Biochemist: The target is the H/ACA RNA-protein complex protein Gar1 from Caldisphaera, possibly just one domain of it: MYNKKGEVLLPVPSNKKLELLGKPRNIIFNYILVNIENKGLKLKINSNVYDSKFNLIGKISDIIGNVNKPYAVVKLSKDKINMNDVFFVEVKRYWNRYHKR

The starting design is a 72-residue minibinder: MREVTEEEKRELVRALAFLLSAIDGGEDVREAAEKFMKSLKEAQGDYEDWKELAEKYVSNREDLREIIESLQ

Predicted complex (target, then binder):
């Protein structure tokens, strides 16, 4: 599986995992607003975001909105986005915290 | 519409994100739209250009589009 640059894309490095982020809401310029559907998810700026086929689509640029309906703002690195898709975000695996210390 | 700078893009994306968050979160549509239009008037970009662009990005919500179009 390759991105537009011909690179081999793997879903997640061994010390990270993918968590559900949510469905796309709107594309605005080269950014996409994504519903945050995973209750309790702690998003970090610059985390990688993937589509349901595990292709990299971009990175978290911001988290905007009130606590009842926040949106993840993702800066796109891919020009073709399926608006009927669901997206996933990289997060750290719990056991890796022990190894880093 | 003229070429939009990266800073202008971020400003509009932020303003639209807050608008959509407010509406989708159950706030009154007219009140949310009024706050959005106020933020556009205070932004660095040209208000009329930003209003036109915003109408384009919310075109799939006719109620929101009509409210934004009716506001100054």
């Amino acid at each position: 599986m390759y991105n537009k640059k011909g690179e081999v894309l793997l879903p997640v490095p061994s010390n990270k995992k993918l968590e559900l982020l949510g469905k796309p809401r709107n594309i605005i310029f080269n950014y996409i607003l994504v519903n945050i559907e995973n209750k309790g998810l702690k998003l970090k700026i610059n985390s990688n975001v993937y589509d349901s086929k595990f292709n990299l689509i971009g990175k978290i640029s911001d988290i905007i909105g009130n606590v009842n309906k926040p949106y993840a703002v993702v800066k796109l690195s891919k020009d073709k986005i399926n608006m009927n898709d669901v997206f996933f975000v990289e997060v750290k695996r719990y056991w890796n915290r022990y190894h880093k210390r | 519409m003229r070429e939009v700078t990266e800073e202008e893009k971020r400003e509009l994306v932020r303003a639209l994100a807050f608008l959509l968050s407010a509406i989708d979160g159950g706030e009154d549509v007219r009140e949310a739209a009024e706050k959005f239009m106020k933020s556009l008037k205070e932004a660095q970009g040209d208000y009329e250009d930003w209003k036109e662009l915003a109408e384009k990005y919310v075109s799939n919500r006719e109620d929101l589009r009509e409210i934004i179009e009716s506001l100054q």

How does it sit?

Structural biologist: Every structure and binding effect here is computed, not measured. The binder's first helix lies across the target's strands, covering I28, Y31, L33 and I64. Binder S21, D24 and E27 make polar contacts around target R25, N66, K69 and Y71, while the third helix reaches target N26 through F29.

Biochemist: For the first trial, can I order the binder swaps V4T, A17M and L53A without worrying about losing binding?

Structural biologist: No, predicted binding drops. In the first helix, M17 reaches more target residues than alanine, including Y31 and V73, but leaves I64. Positions 4 and 53 lose touch with target F29, which may outweigh that extra reach.

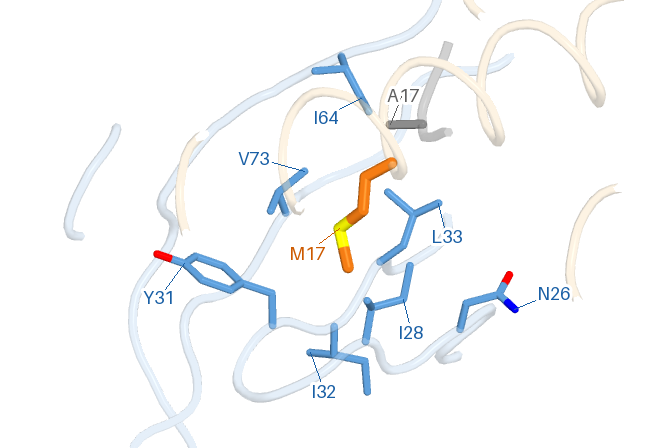
A17M near target Y31, L33, I64 and V73, with the old side chain gray, the new one orange and target residues blue. In every panel, a dashed line is a polar contact in that particular model; a bond that most other predictions lack is treated as absent in the text.

Biochemist: My budget only covers improvements. Does E6I, A17M and D24E qualify?

Structural biologist: It doesn't; predicted binding falls sharply, with no reliable pose. E6 only grazed target Y31, but D24 paired with target R25 and hydrogen-bonded to Y71. A longer acid might misalign those contacts, though methionine could also contribute.

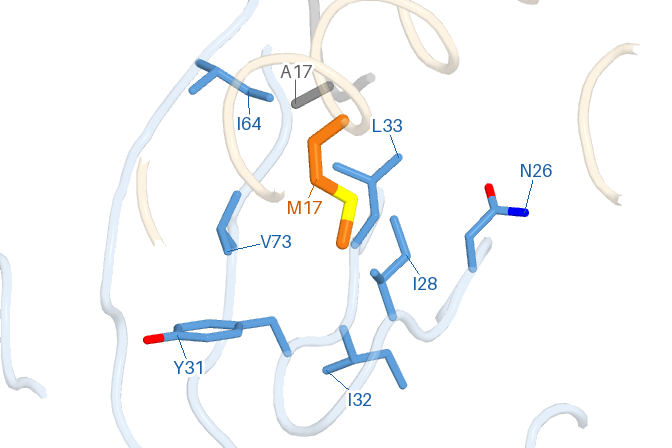
A17M beside target I28, L33 and I64.

Biochemist: Does G25Q with E27Y lose or gain affinity?

Structural biologist: It loses heavily in the prediction, and its placement is uncertain. G25 sat near target K69, and loop residue E27 hydrogen-bonded to target N66. Larger side chains may crowd that corner.

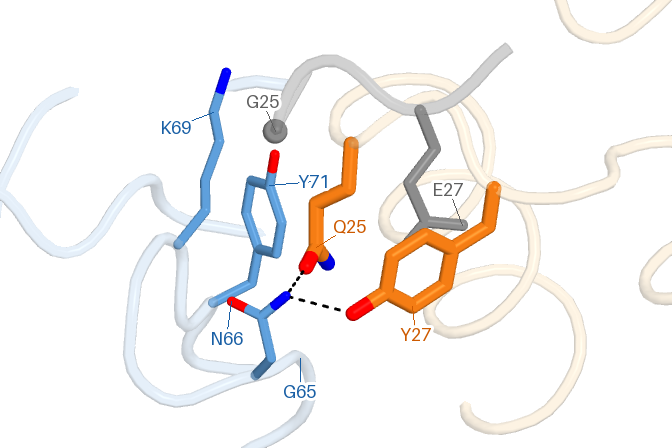
G25Q and E27Y near target N66 and K69.

Biochemist: Tell me if D24Q with E27A compromises binding.

Structural biologist: Yes, modelled binding is weaker. Q24 keeps the hydrogen bond to target Y71 but, being neutral, loses the R25 salt bridge. A27 cannot bond to target N66. Either loss could matter.

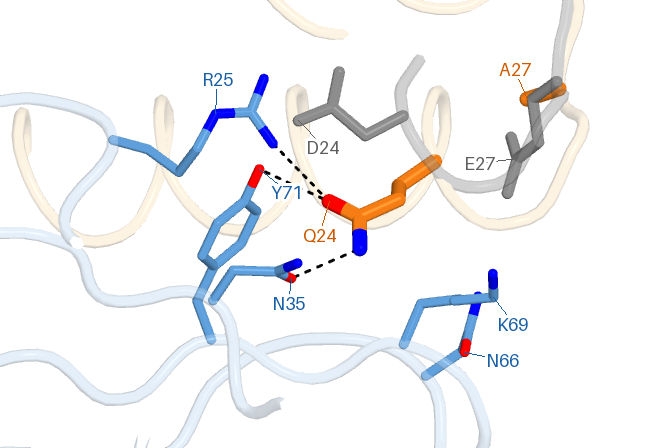
D24Q and E27A with target R25, N66 and Y71.

Biochemist: If we introduced L16I, A17K and F18L, should we expect improvement?

Structural biologist: No, expect a steep decline, with no dependable pose. These mid-helix positions covered target I28, L33 and I64. Burying lysine's charge there is a plausible cause, though it isn't isolated.

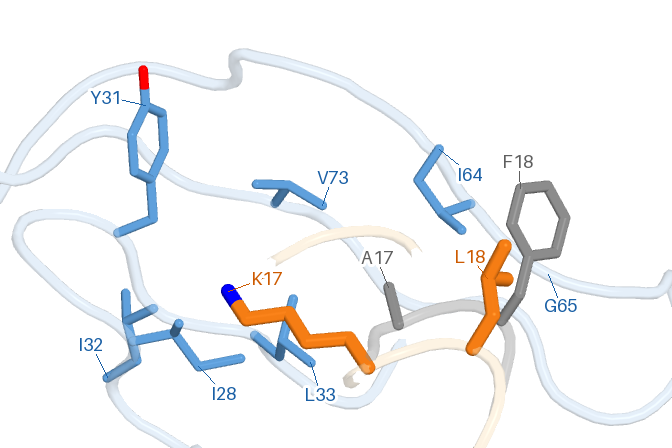
A17K and F18L, laid onto the earlier design's pose, near target L33 and I64.

Biochemist: Is binding worse or better with L12A and Y57H?

Structural biologist: Better, by prediction, so this becomes the best design so far. A12 only brushes target F29, where leucine packed. In the third helix, H57 keeps target I28 but gives up tyrosine's hydrogen bonds. Meanwhile binder L16 gains target L33. Smaller side chains may let the helices settle differently, but the contacts don't clearly explain the gain.

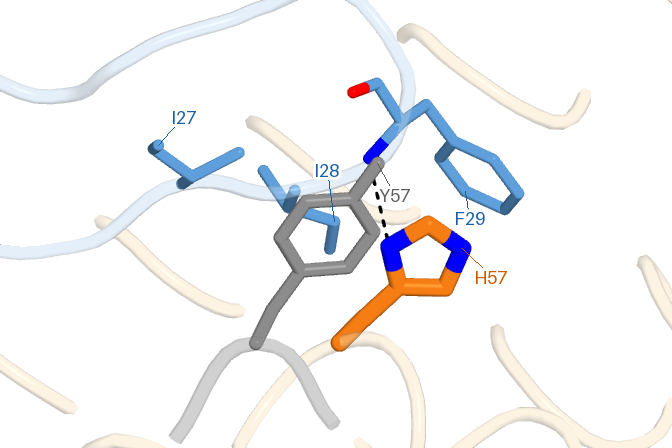
Y57H by target I27, I28 and F29, with the old binder laid onto the new pose.

Biochemist: On that background, can I safely order L20E, I23G and H57Q?

Structural biologist: No, binding likely plummets, and no convincing pose emerges. L20 lay against target R25, N26 and Y71, and H57 against I28. Glutamate sacrifices a hydrophobic surface, and glycine at the peripheral position 23 could loosen the helix.

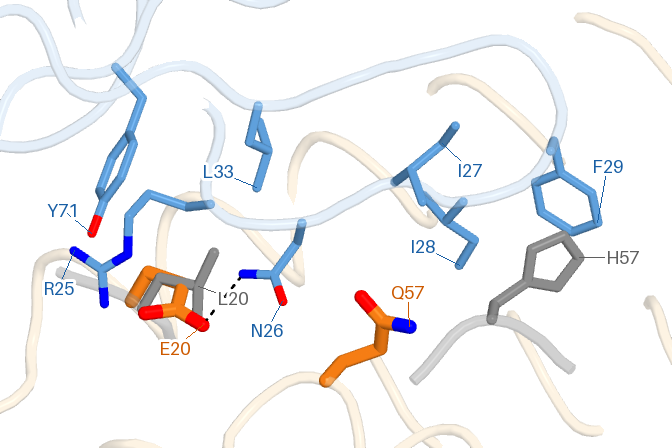
L20E and H57Q near target R25, N26, I28 and Y71.

Biochemist: Does E27A with L53G qualify as an improvement worth paying for?

Structural biologist: It doesn't; computed binding goes far down, leaving the pose unresolved. The swaps remove the hydrogen bond to target N66 and the leucine against target F29. Glycine may also destabilize the third helix.

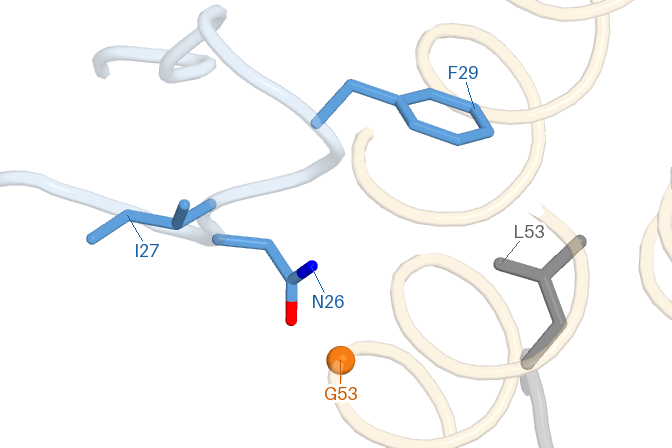
L53G, laid onto the earlier design's pose, near target F29.

Biochemist: Does V13A with F18R lose or gain affinity against the best design so far?

Structural biologist: It gains predicted affinity, and both swaps carry forward. A13 keeps target Y31 while releasing V73, and R18 keeps target I64 while releasing G65. Binder E6 gains a hydrogen bond to target N30, and binder R10 one to target S61. Perhaps alanine lets this end of the helix sit closer, though the swaps came together.

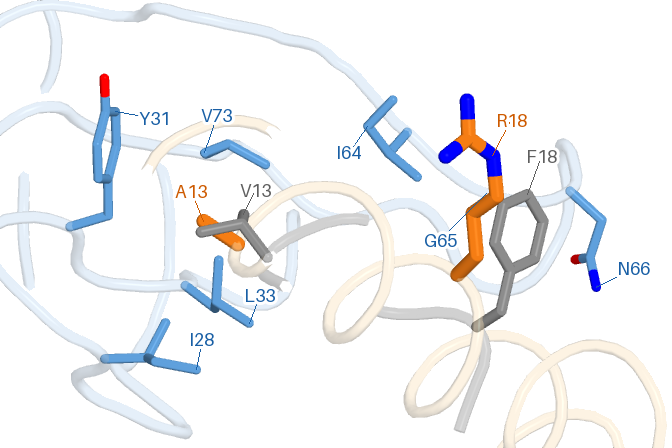
V13A and F18R with target Y31, I64 and V73.

Biochemist: Tell me if E6Q with A13Q compromises binding.

Structural biologist: Yes, severely, in the model. Q6 still bonds to target Y31 but loses N30 and the K75 salt bridge. Q13 reaches target V73, yet binder R10 loses Y31, S61 and D62. Added bulk at 13 may displace that polar network.

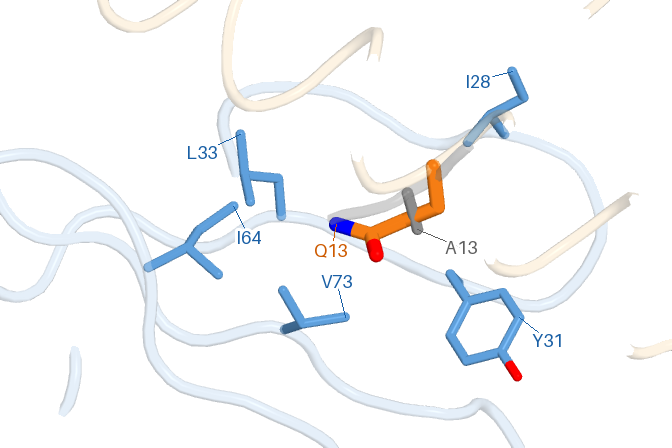
A13Q beside target Y31 and V73.

Biochemist: Should we expect L16R and R18Y to improve the binder?

Structural biologist: No, expect a decline. R16 hydrogen-bonds to target N26 and retains L33, but abandons I28, which leucine's hydrophobic branches probably suit better. Y18 simply takes over the contact with target I64.

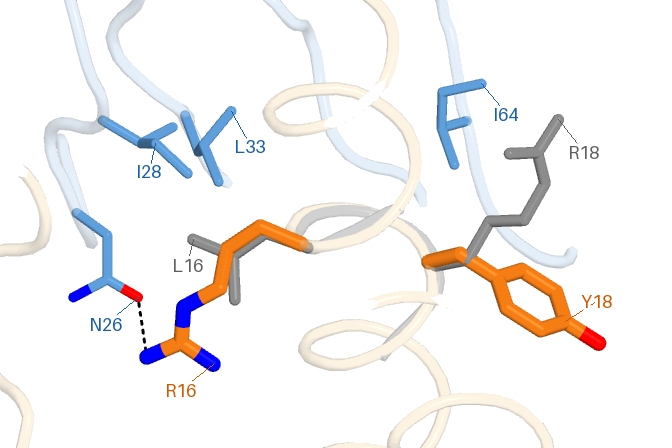
L16R and R18Y with target N26, I28, L33 and I64.

Biochemist: Is binding worse or better with K9Y and R14L?

Structural biologist: Worse, as predicted by the model. Y9 keeps target F29 but loses Y31. L14 trades target I64 for V73 and cannot form arginine's salt bridge with D62. Binder E6 also loses its hydrogen bonds, so the damage seems to spread along the helix.

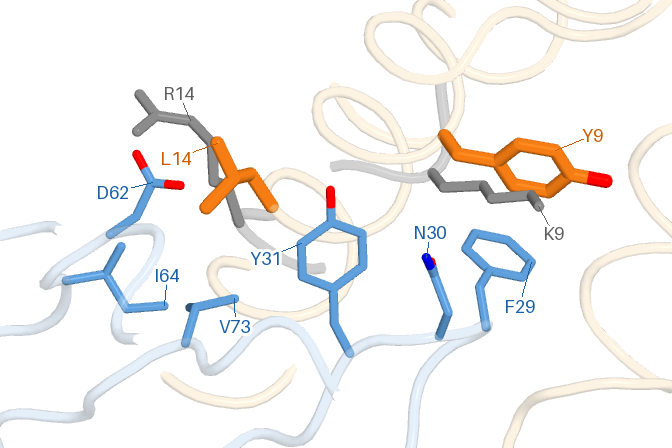
K9Y and R14L near target F29, Y31, D62 and I64.

Biochemist: Can I order V4P, K9R and Q44L without risking binding?

Structural biologist: Yes, predicted binding improves greatly, making this the best design so far. P4, in the opening loop, stays on target F29, and R9 keeps F29 and Y31. In the second helix, L44 presses against F29, which glutamine hardly reached, and binder L53 gains target I28. Enclosing that aromatic ring plausibly helps, and proline may stiffen the loop, but no swap earns sole credit.

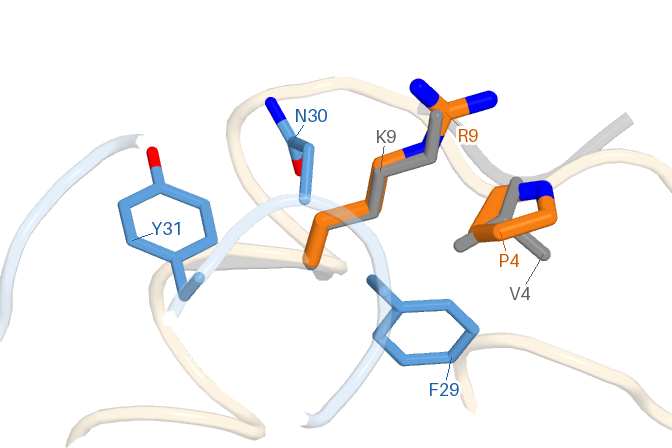
V4P and K9R beside target F29 and Y31.

Biochemist: Does R10F, R14Y and E27A qualify for my improvements-only budget?

Structural biologist: It doesn't; predicted binding goes down steeply. The rings still touch the target, but both salt bridges to its D62 disappear, along with hydrogen bonds to its S61 and N66. Packing apparently cannot replace those polar partners.

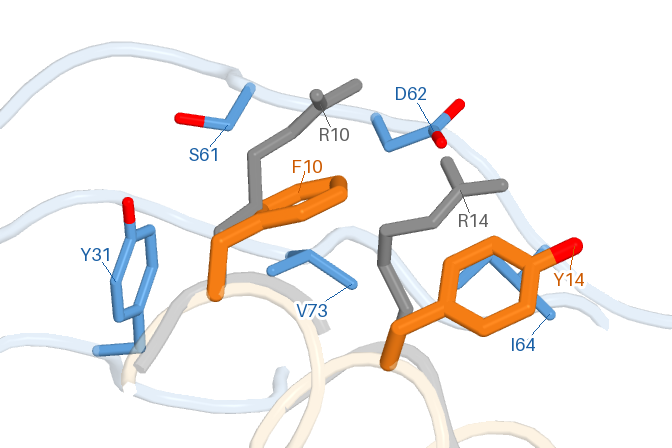
R10F and R14Y near target S61, D62 and I64.

Biochemist: Does L20W with L40I lose or gain affinity?

Structural biologist: It loses modelled affinity. W20 adds a hydrogen bond to target N26 but leaves L33, while second-helix I40 loses its faint contact with target I28 and F29. Binder E27, F36 and H57 shed contacts too, suggesting the large ring shifts the fit.

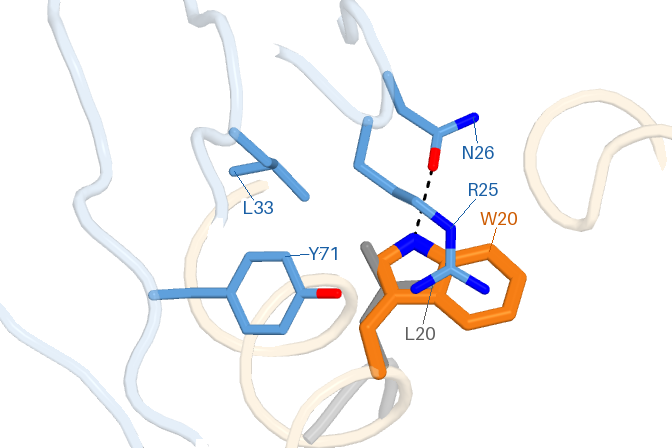
L20W among target R25, N26, L33 and Y71.

Biochemist: Tell me if L20Q, S21H and L40M compromise binding.

Structural biologist: Yes, predicted binding suffers badly. Of leucine's target partners, Q20 keeps only Y71. H21 bonds to target N66 and N68 but loses serine's bond to the K69 backbone, and M40 merely skims target I28. Lost hydrophobic cover at 20 may be the main cost.

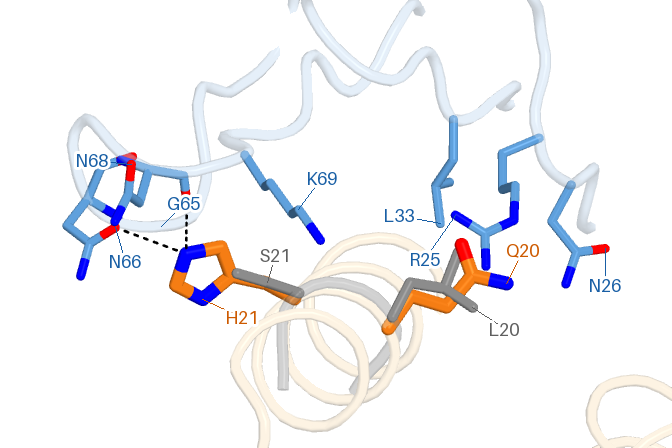
L20Q and S21H near target R25, L33, N66 and K69.

Biochemist: Which design is best overall?

Structural biologist: The one carrying V4P, K9R, L12A, V13A, F18R, Q44L and Y57H, predicted to bind far better than the start, with a confidently modelled interface: MREPTEEERREAARALARLLSAIDGGEDVREAAEKFMKSLKEALGDYEDWKELAEKHVSNREDLREIIESLQ

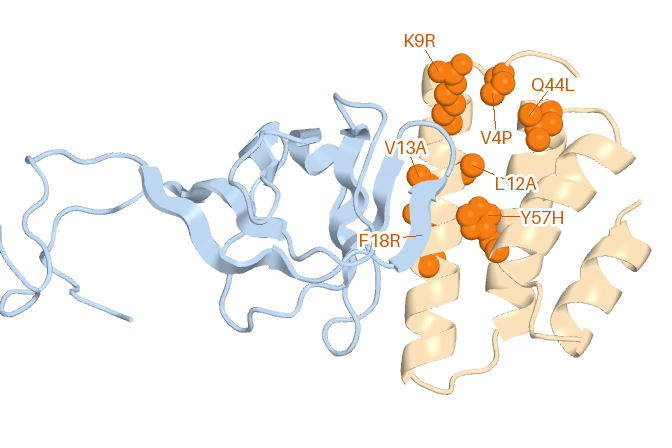
The final complex, with the target pale blue, the binder pale orange and side chains changed from the start as orange spheres.

Biochemist: What does this target want from a binder?

Structural biologist: The predictions favor a hydrophobic center: binder L16, A17 and L20 over target I28, L33, I64 and Y71, with small alanines at 12 and 13. Binder P4, R9, L44 and L53 surround target F29, while F36 and H57 cover I28.

Around that, they favor matched polar partners: binder E6 for target K75, R10 and R14 for D62, D24 for R25, and S21 and E27 for the N66 loop. Since swaps came in groups, individual roles remain inferences, but the predictions argue against neutralizing those charges, putting charge at 16, 17 or 20, enlarging 17 or 20, and introducing glycine into helices.